Computed effects of mutations in a minibinder against an alphaproteobacterial hydrolase

The target is 2-hydroxy-6-oxo-6-phenylhexa-2,4-dienoate hydrolase from Alphaproteobacteria.

Target sequence: MERMEIEGIALDLDISGKGPPLLYLPAESYGHLHIPFLDGLSGSWTVYAPRHPGFDGRTPPDDFRRVEDLAYLYLDLLDALNLDRVVLLGASFGGWIAMEMAIRERSRLSALGLIAPVGVKLSSREERDFTDIFAAPEPENLKILFADKVPEYAAFSDDEMTQAGLGKQYLAYYGWKPYLHNPSLARWLHRINVPTQLVWGRSDGFVGLDYGKRLASRIPNAKLDVLPNTGHYPQIEKTAETVSLLTNGPCAAP

Starting binder, a 63-residue minibinder: MKLLRRLLRRFRRNKKDRDEKRFSLLDAISELFKEFMKDGPNSDWDELSEPARELFKEWRKEA

Co-folded model of the target and the binder:
């Protein structure tokens, strides 16, 4: 765990593995369940995995409120680490940040990976793209998010449950109103100028597969990989398969 | 504040079942944010973050 400061923002950064650089932008929840996935990636890449401000338990500054602020923070992180030819990989909330970065950063990325991202409005104004996971009781949310390997919250430590709570809190902080999207992001997806790999669970009840297909059609050089019997977190439910897709697809190390 | 007191009281009712206790934290956070975030969360975060912090603190005492 490295600790940095960028533009007055404290940032915890895990660095692991050897190989070309991969910046991994985490999903909103279940960080402890992602450890095997990060271990798998570290076999092929030097993996840089920051904790998003707020999700680390530190209160972000008053003027640090939007996903775009996170995108600029992580562009400055590329500067601070002097990284080039970076695979940018984001899951869910981290995928939203990754797209906001990729429409801005046109020279330092080698590929873009997106695991069931939120962030892009693809439906009409009268329809939701993403299930409202704040409206339903949490046991129902588990059925929405997971298809096969449903986590048992009874097995979580108190710290892991606090992290789950912070995940929900800061997902709302950055992504409330409009719900989990930037209305203008779809307009700028054409700026993504690197090979792009989308990974989706067929049974994702939060961000459905039809949304994933439509998203793939909006990104110039996108390949959509779909895993059967898999929910919103392929990197958790099908860890080895997800790592294999990434190591053998557009994100693959040279 | 009335919402926060109601949510804290819920923790006491849910102590018997470890899964129910853990679900109650996430459910309480959902209710807190939907109530505070109805019209525009970006300007009111401080009013929201203090109740959220108290909720975590009280949940950990009951754990």
């Amino acid at each position: 765990m490295e600790r940095m400061e960028i533009e007055g923002i404290a940032l915890d950064l895990d660095i692991s593995g050897k190989g070309p650089p991969l910046l991994y932008l985490p999903a909103e929840s279940y960080g402890h369940l992602h450890i095997p996935f990060l271990d798998g990636l570290s076999g092929s890449w030097t993996v840089y995995a920051p904790r998003h401000p707020g999700f680390d338990g530190r209160t972000p500054p008053d003027d640090f409120r939007r996903v775009e602020d996170l995108a600029y923070l992580y562009l400055d992180l590329l500067d601070a680490l002097n990284l080039d030819r970076v695979v940018l990989l984001g899951a869910s909330f981290g995928g939203w940040i990754a797209m906001e970065m990729a429409i801005r950063e046109r020279s330092r990325l080698s590929a873009l990976g997106l695991i069931a991202p939120v962030g892009v409005k693809l439906s009409s104004r009268e329809e939701r793209d993403f299930t409202d996971i704040f409206a339903a009781p949490e046991p129902e949310n588990l059925k929405i998010l997971f298809a096969d390997k449903v986590p048992e919250y009874a097995a979580f430590s108190d710290d892991e449950m606090t992290q789950a709570g912070l995940g929900k809190q800061y997902l709302a902080y950055y992504g409330w109103k409009p719900y989990l999207h930037n209305p203008s992001l779809a307009r700028w997806l054409h700026r993504i100028n690197v090979p792009t790999q989308l990974v989706w669970g067929r049974s994702d009840g939060f961000v459905g597969l039809d949304y994933g297909k439509r998203l793939a059609s909006r990104i110039p050089n996108a390949k959509l990989d779909v895993l059967p019997n898999t929910g919103h977190y392929p990197q958790i439910e099908k860890t080895a398969e997800t790592v294999s897709l990434l190591t053998n697809g557009p994100c693959a190390a040279p | 504040m009335k919402l926060l007191r109601r949510l804290l009281r819920r923790f006491r009712r849910n102590k018997k079942d470890r899964d129910e206790k853990r679900f109650s934290l996430l459910d309480a956070i959902s209710e807190l944010f939907k109530e505070f975030m109805k019209d525009g969360p970006n300007s009111d975060w401080d009013e929201l973050s203090e109740p959220a912090r108290e909720l975590f603190k009280e949940w950990r005492k009951e754990a």

All structures and binding outcomes described here are computed from predicted models and their interfaces; none has been measured in an experiment.

The first design carries two mutations, aspartate 19 to glutamate and phenylalanine 56 to tyrosine. In the starting binder, Asp19, on the second helix, hydrogen-bonds to the target backbone at Ala154 and rests against that residue. Phe56, on the third helix, lies against target Gly165 and Leu166. The double mutant is predicted to bind more tightly than the starting binder and becomes the working design. Glu19 now reaches the backbone of both Tyr153 and Ala154. Tyr56 keeps its contacts with Gly165 and Leu166, adds Thr162 and Gln169, and hydrogen-bonds to the backbone of Gly165 and Leu166 and to Gln169. A likely reason is that tyrosine keeps the aromatic ring while its hydroxyl adds hydrogen bonding, though the longer acidic side chain at 19 may contribute too.

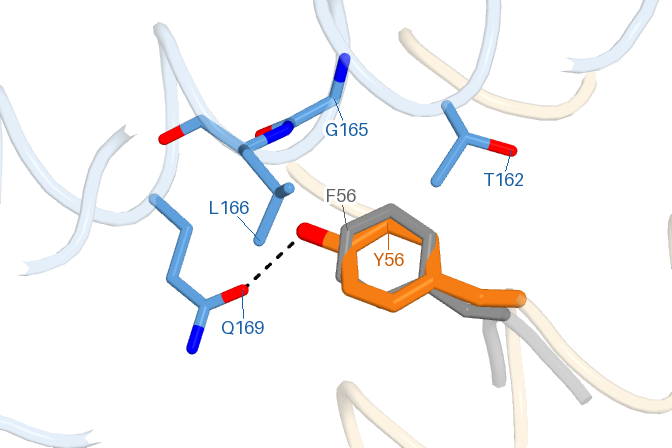
Close-up of phenylalanine 56 to tyrosine, with the old side chain in gray, the new one in orange and target residues Thr162, Gly165, Leu166 and Gln169 in blue. Here and below, any dashes link polar atoms that lie close in one sampled model; the description keeps to bonds found in a majority of the models.

Next, tyrosine 56 to arginine is paired with arginine 60 to histidine, both on the third helix. Tyr56 makes the contacts just described. Arg60 forms a salt bridge with target Asp159, hydrogen-bonds to Thr162 and to the backbone of Asp158, and lies against Asp158. Predicted binding is far weaker, and the working design stays as it is. The model does not place the altered interface reliably, so the new side chains' contacts cannot be read. The pair removes an aromatic ring at 56 and replaces a fully charged arginine with a shorter, more weakly basic histidine beside two aspartates; either change could be costly, and they are not separated.

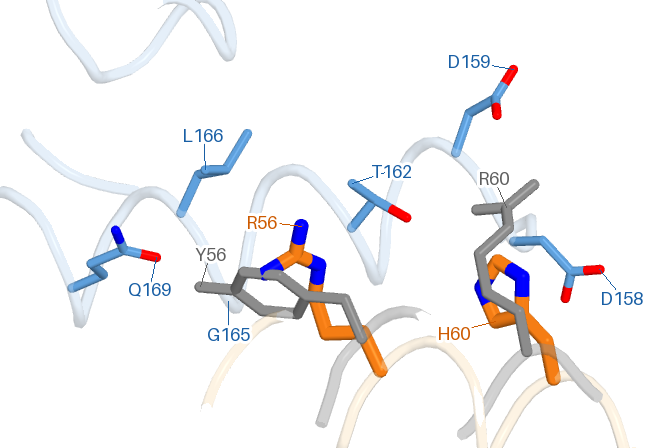
Close-up of tyrosine 56 to arginine and arginine 60 to histidine, with target residues Asp158, Asp159, Thr162, Gly165, Leu166 and Gln169.

Another design combines phenylalanine 33 to tryptophan with proline 41 to valine. Phe33, on the second helix, sits against target Gln169 and Ala172, while Pro41, in the loop after that helix, touches Trp176 and Lys177. These mutations are predicted to diminish binding severely, so neither is kept. Here too the predicted complex is too uncertain to assign new contacts. Tryptophan's extra bulk at position 33 may be hard to accommodate, but the loss of proline from the loop could also matter.

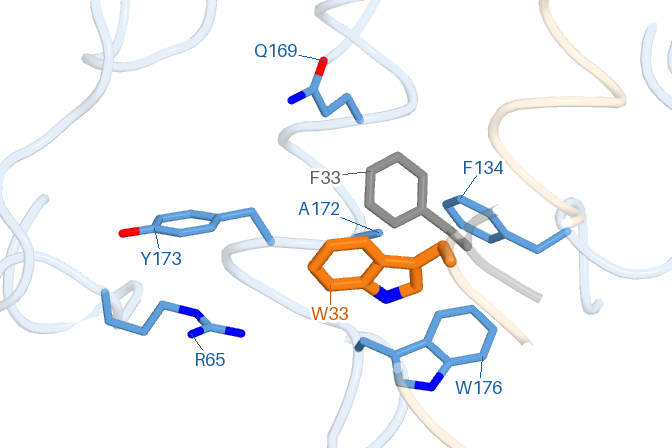
Close-up of phenylalanine 33 to tryptophan, with target residues Arg65, Phe134, Gln169, Ala172, Tyr173 and Trp176.

Phenylalanine 23 to leucine and lysine 34 to tyrosine are then tested together on the second helix. Phe23 fills a patch made by target Glu138, Pro139, Leu142 and Tyr153, whereas Lys34 makes only marginal contact with Phe134 and Ala135. The double mutant is predicted to bind more weakly than the working design, which is retained. Leu23 still meets Glu138, Pro139 and Tyr153 but no longer reaches Leu142. Tyr34 gains firmer contact with Phe134, Ala135 and Trp176, while the neighboring binder residue Phe36 loses its contact with Trp176. The smaller, non-aromatic leucine may fill its patch less well, a loss that the added contacts at 34 do not offset.

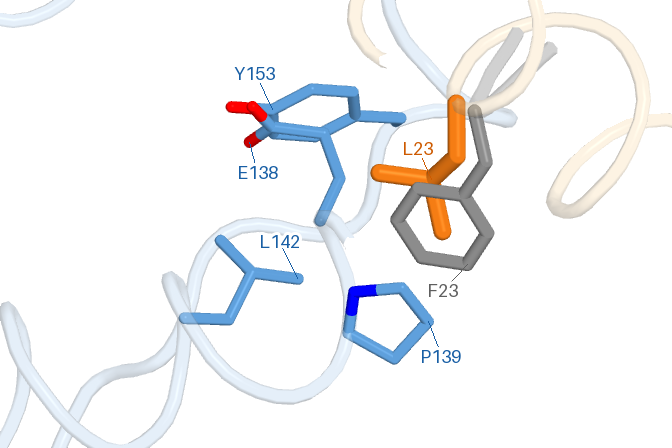
Close-up of phenylalanine 23 to leucine, with target residues Glu138, Pro139, Leu142 and Tyr153.

The following design changes phenylalanine 36 to arginine and tryptophan 45 to serine. Phe36, late in the second helix, rests on target Trp176. Trp45, on the third helix, covers Gln169 and Tyr173. Predicted binding is much weaker, and both mutations are dropped. Arg36 finds no lasting partner on the target, and Ser45 only grazes Arg65 and Tyr173. Binder residue Phe33 moves onto Trp176, but Arg60 loses its hydrogen bond to the backbone of Asp158. Small, polar serine probably cannot replace the broad aromatic surface of tryptophan, although the change at 36 comes with it and its share is unknown.

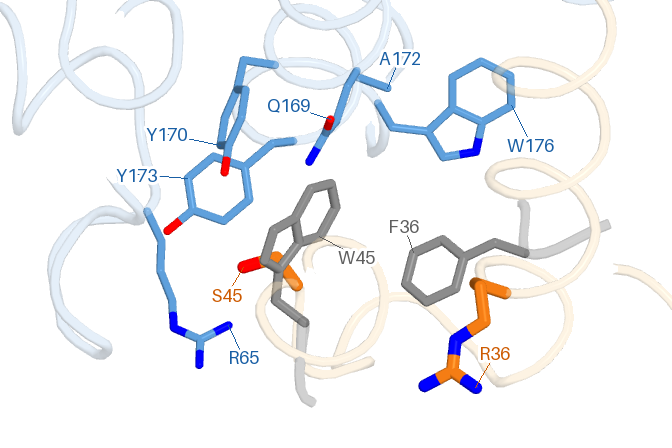
Close-up of tryptophan 45 to serine and phenylalanine 36 to arginine, with target residues Arg65, Gln169, Tyr170, Ala172, Tyr173 and Trp176.

Isoleucine 29 to leucine joins phenylalanine 33 to tryptophan in another design. Ile29, on the second helix, contacts target Lys168, and Phe33 lies against Gln169 and Ala172. The pair is predicted to bind far more weakly, leaving the working design unchanged. Leu29 shifts from Lys168 to Gly165, and Trp33 touches Phe134 and Ala172 but not Gln169. Elsewhere, Arg22 loses its packing against Ala154 and Phe36 its contact with Trp176. Crowding by the large tryptophan is a plausible cause, since this second pairing containing it also fares badly, but leucine 29 may play a part.

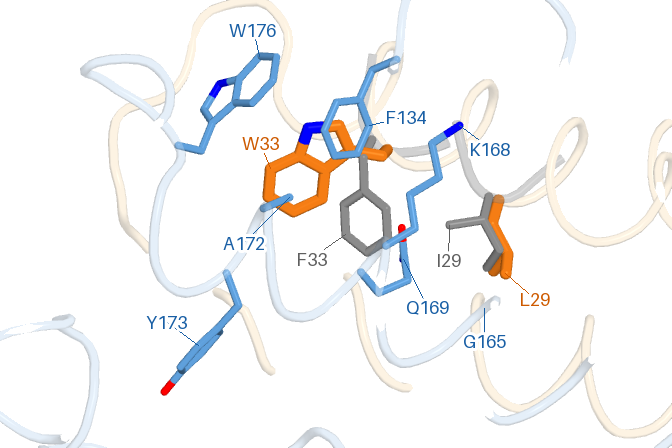
Close-up of phenylalanine 33 to tryptophan and isoleucine 29 to leucine, with target residues Phe134, Gly165, Lys168, Gln169, Ala172, Tyr173 and Trp176.

Position 33 is also tested with a small side chain, phenylalanine 33 to serine, alongside serine 43 to aspartate in the loop between the second and third helices. Phe33 has the same two target partners as before, and Ser43 just reaches Arg65. Predicted binding is essentially unchanged, and the working design is not replaced. Ser33 touches Phe134 in place of Gln169 and Ala172, Asp43 remains at the margin of Arg65, and Phe36 no longer meets Trp176. The contacts lost do not explain why the prediction holds steady; the result suggests only that a large ring at 33 is not essential in this pairing.

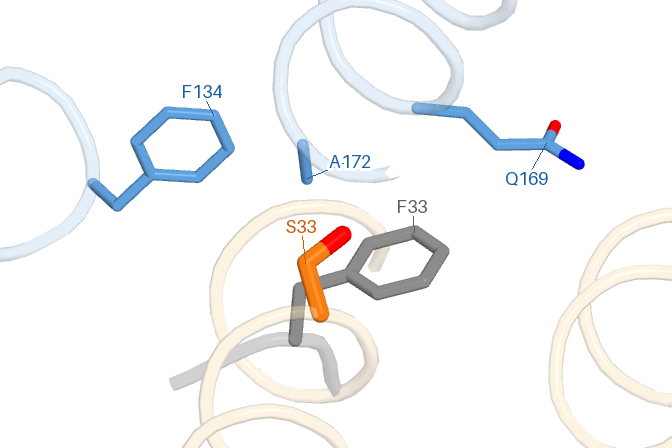
Close-up of phenylalanine 33 to serine, with target residues Phe134, Gln169 and Ala172.

Arginine 22 to isoleucine and methionine 37 to asparagine form the next pair. Arg22, on the second helix, hydrogen-bonds to the backbone of target Tyr153 and Phe156, pairs with Asp158, and packs against Tyr153, Ala154 and Met161. Met37, at the end of the same helix, covers Trp176. The mutations are predicted to reduce binding greatly and are not carried forward. Ile22 retains only Tyr153 and Met161, while Asn37 still touches Trp176. Binder Arg18 forms a salt bridge with Asp158 but gives up its contacts with Ala154, and Glu19 loses its hydrogen bond to the backbone of Tyr153. Polar asparagine may suit Trp176 poorly, and the lost arginine bonds may add to the cost, but the two effects cannot be separated.

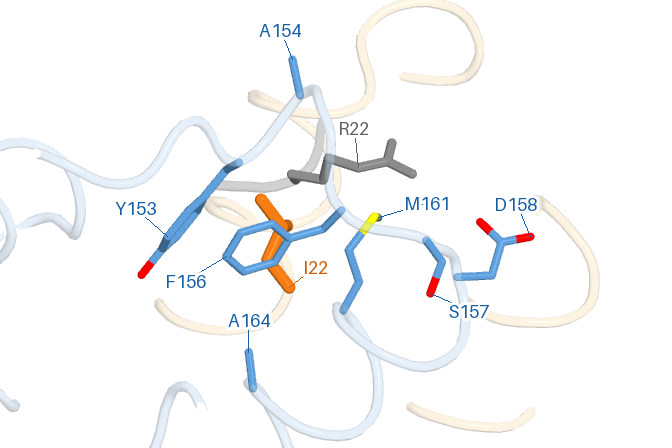
Close-up of arginine 22 to isoleucine, with target residues Tyr153, Ala154, Phe156, Ser157, Asp158, Met161 and Ala164.

A further design replaces two phenylalanines on the second helix: phenylalanine 33 to valine and phenylalanine 36 to histidine. In the working design, Phe33 contacts target Gln169 and Ala172, and Phe36 contacts Trp176. This pair is predicted to boost binding, and it becomes the working design. Val33 sits against Phe134, Ala172 and Trp176, while His36 has no settled contact with the target. A compact hydrophobic side chain may suit the surface near position 33 better than a large ring, although the contribution of histidine 36 is not isolated.

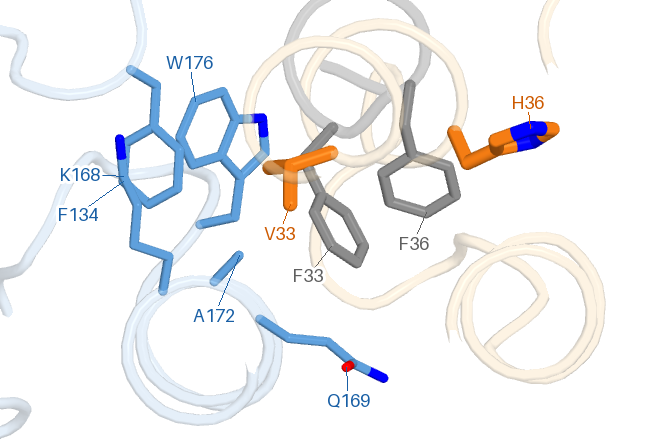
Close-up of phenylalanine 33 to valine and phenylalanine 36 to histidine, with target residues Phe134, Lys168, Gln169, Ala172 and Trp176.

On this background come lysine 34 to arginine and methionine 37 to phenylalanine. Lys34 now lies against target Phe134 and Trp176, and Met37 against Ala172 and Trp176. Binding is predicted to be stronger, so both mutations enter the working design. Arg34 hydrogen-bonds to the backbone of Phe134 and packs against that residue, giving up Trp176. Phe37 keeps the same two partners as methionine. In the nearby loop, the backbones of binder Asn42 and Ser43 gain hydrogen bonds to target Arg65. An aromatic ring beside Trp176 and arginine's greater capacity for hydrogen bonding are both reasonable explanations, but the gain belongs to the pair.

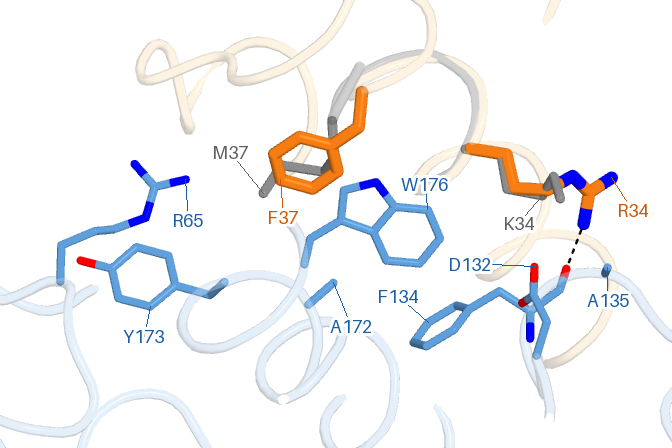
Close-up of lysine 34 to arginine and methionine 37 to phenylalanine, with target residues Arg65, Asp132, Phe134, Ala135, Ala172, Tyr173 and Trp176.

Valine 33 to methionine is then combined with alanine 63 to asparagine at the binder's C-terminal end. Val33 touches target Phe134, Ala172 and Trp176, and Ala63 is only marginally close to Asp158. Predicted binding is weaker than for the working design, which stands. Met33 exchanges Trp176 for Gln169, and Asn63 remains at the edge of Asp158. Arg34 gains contact with Trp176, but Asn42 loses its backbone hydrogen bond to Arg65 and Leu48 its contact with Gln169. The longer, more flexible methionine may fit less well than valine, though the partner mutation leaves some doubt.

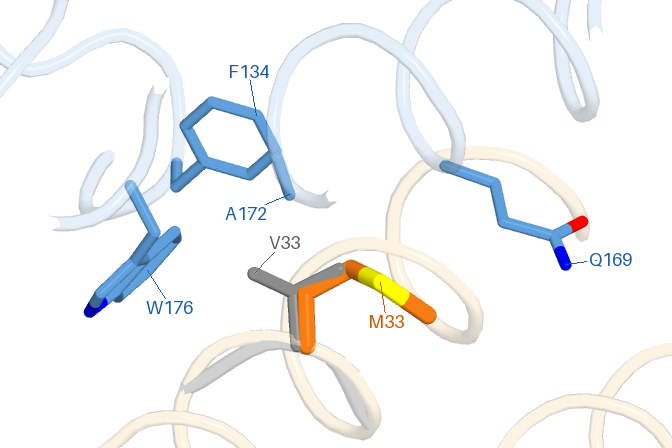
Close-up of valine 33 to methionine, with target residues Phe134, Gln169, Ala172 and Trp176.

Phenylalanine 23 to tyrosine and lysine 38 to glutamate make up another design. Phe23 occupies the patch of target Glu138, Pro139, Leu142 and Tyr153; Lys38, in the loop after the second helix, has no stable target contact. The double mutant is predicted to bind more weakly, and the working design is kept. Tyr23 touches the same four residues, and Glu38 is as detached as the lysine was. Arg34 exchanges its hydrogen bond to the backbone of Phe134 for a salt bridge with Asp132, the backbone of Phe37 gains a hydrogen bond to Lys177, and that of Asn42 loses its bond to Arg65. These mixed changes do not clearly explain the weaker prediction.

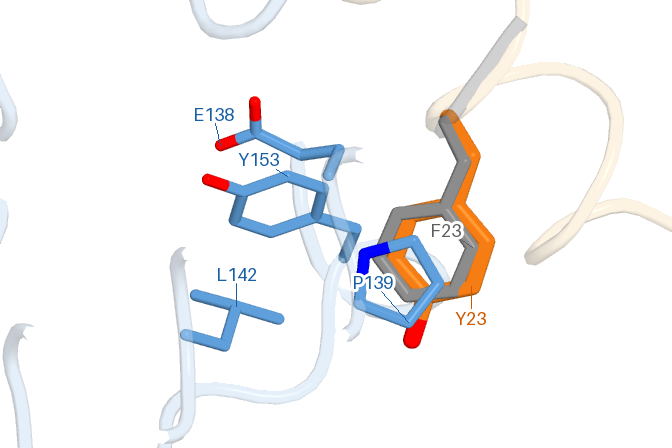
Close-up of phenylalanine 23 to tyrosine, with target residues Glu138, Pro139, Leu142 and Tyr153.

Arginine 22 to serine is tested with leucine 48 to valine. Arg22 has the hydrogen bonds, salt bridge and packing already described around target Tyr153 to Met161, and Leu48, on the third helix, touches Gln169. The computed binding is about level with that of the working design, so the mutations are not adopted. Ser22 keeps contact with Tyr153 and Met161, and Val48 with Gln169. Arg18 takes up a salt bridge with Asp158, while the backbone hydrogen bond from Asn42 to Arg65 disappears. Arg18 may partly compensate for the lost charge, but the same shift accompanies isoleucine 22 in a much weaker design, so it is not a full explanation.

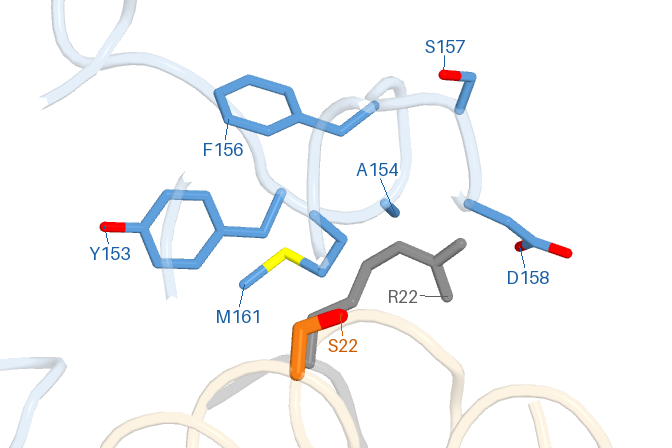
Close-up of arginine 22 to serine, with target residues Tyr153, Ala154, Phe156, Ser157, Asp158 and Met161.

Leucine 26 to lysine and isoleucine 29 to phenylalanine alter the middle of the second helix. Leu26 is surrounded by target Glu138, Tyr153, Met161 and Ala164, and Ile29 rests on Gln169. Predicted binding falls sharply, and the working design remains in place. The computed complex gives no dependable view of either new side chain. Lysine's charge is probably unfavorable where leucine meets largely hydrophobic surface, even with Glu138 nearby, but the larger ring at 29 may also contribute.

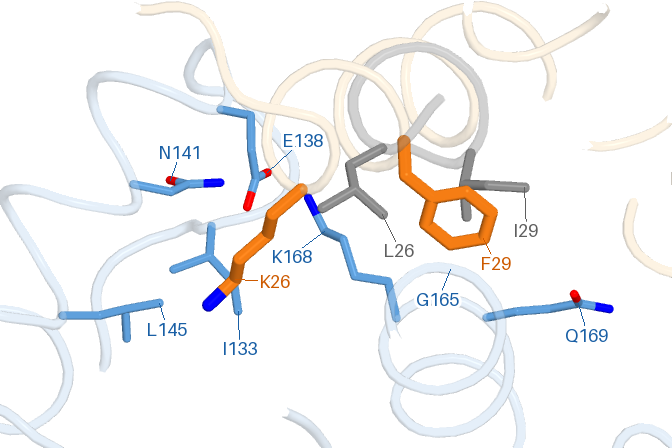
Close-up of leucine 26 to lysine and isoleucine 29 to phenylalanine, with the variant laid onto the earlier design's pose and target residues Ile133, Glu138, Asn141, Leu145, Gly165, Lys168 and Gln169.

Glutamate 19 to glutamine is paired with phenylalanine 23 to tyrosine. Glu19 packs against target Glu152, Tyr153 and Ala154 and hydrogen-bonds to the backbone of the latter two; Phe23 still fills its four-residue patch. The prediction shows no meaningful change, and the working design is retained. Gln19 keeps both hydrogen bonds but loses contact with Glu152, and Tyr23 preserves all of the phenylalanine's contacts. The retained polar and aromatic character is a likely reason that little changes.

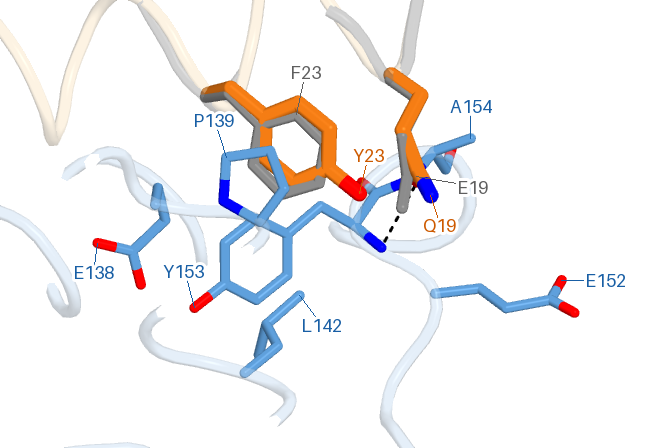
Close-up of phenylalanine 23 to tyrosine and glutamate 19 to glutamine, with target residues Glu138, Pro139, Leu142, Glu152, Tyr153 and Ala154.

The best design overall is therefore the working design with glutamate 19, valine 33, arginine 34, histidine 36, phenylalanine 37 and tyrosine 56. It is predicted to bind far more tightly than the starting binder.

Best binder: MKLLRRLLRRFRRNKKDREEKRFSLLDAISELVREHFKDGPNSDWDELSEPARELYKEWRKEA

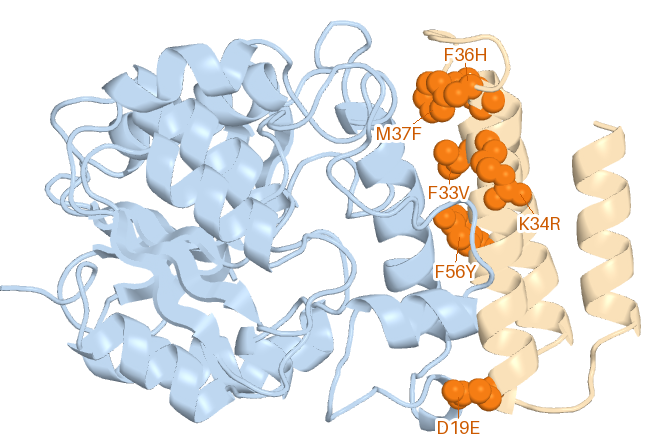
The whole final complex, with the target in pale blue, the binder in pale orange and the side chains that differ from the start shown as orange spheres.

For this target, the predictions favor a binder whose second and third helices combine a hydrophobic core with polar contacts around it. On the second helix, Phe23 and Leu26 cover the surface around Glu138, Tyr153 and Met161. An aromatic residue appears to suit position 23: tyrosine preserves the contacts, although its predicted effect depends on the accompanying mutation, while leucine appears in a weaker pair. Position 26 appears to need a hydrophobic side chain, since lysine appears in a much weaker pair. Near Phe134, Ala172 and Trp176, the predictions favor compact valine at 33 and aromatic phenylalanine at 37. Tryptophan at 33 is best avoided, and methionine there also looks less favorable; serine is tolerated in the one pairing tested.

Polar residues do their work at the edges. Glutamate or glutamine at 19 can hydrogen-bond to the backbone of Tyr153 and Ala154, and arginine at 34 can do so at Phe134. Arginine at 22 makes many contacts, yet serine matches it in one pairing, so its necessity is unsettled. On the third helix, the predictions favor a broad aromatic residue at 45, tyrosine at 56 and arginine at 60 facing Asp158 and Asp159. Serine at 45, or arginine at 56 together with histidine at 60, is best avoided. Because every design changes two positions at once, these preferences remain inferences about pairs, not proven effects of single residues.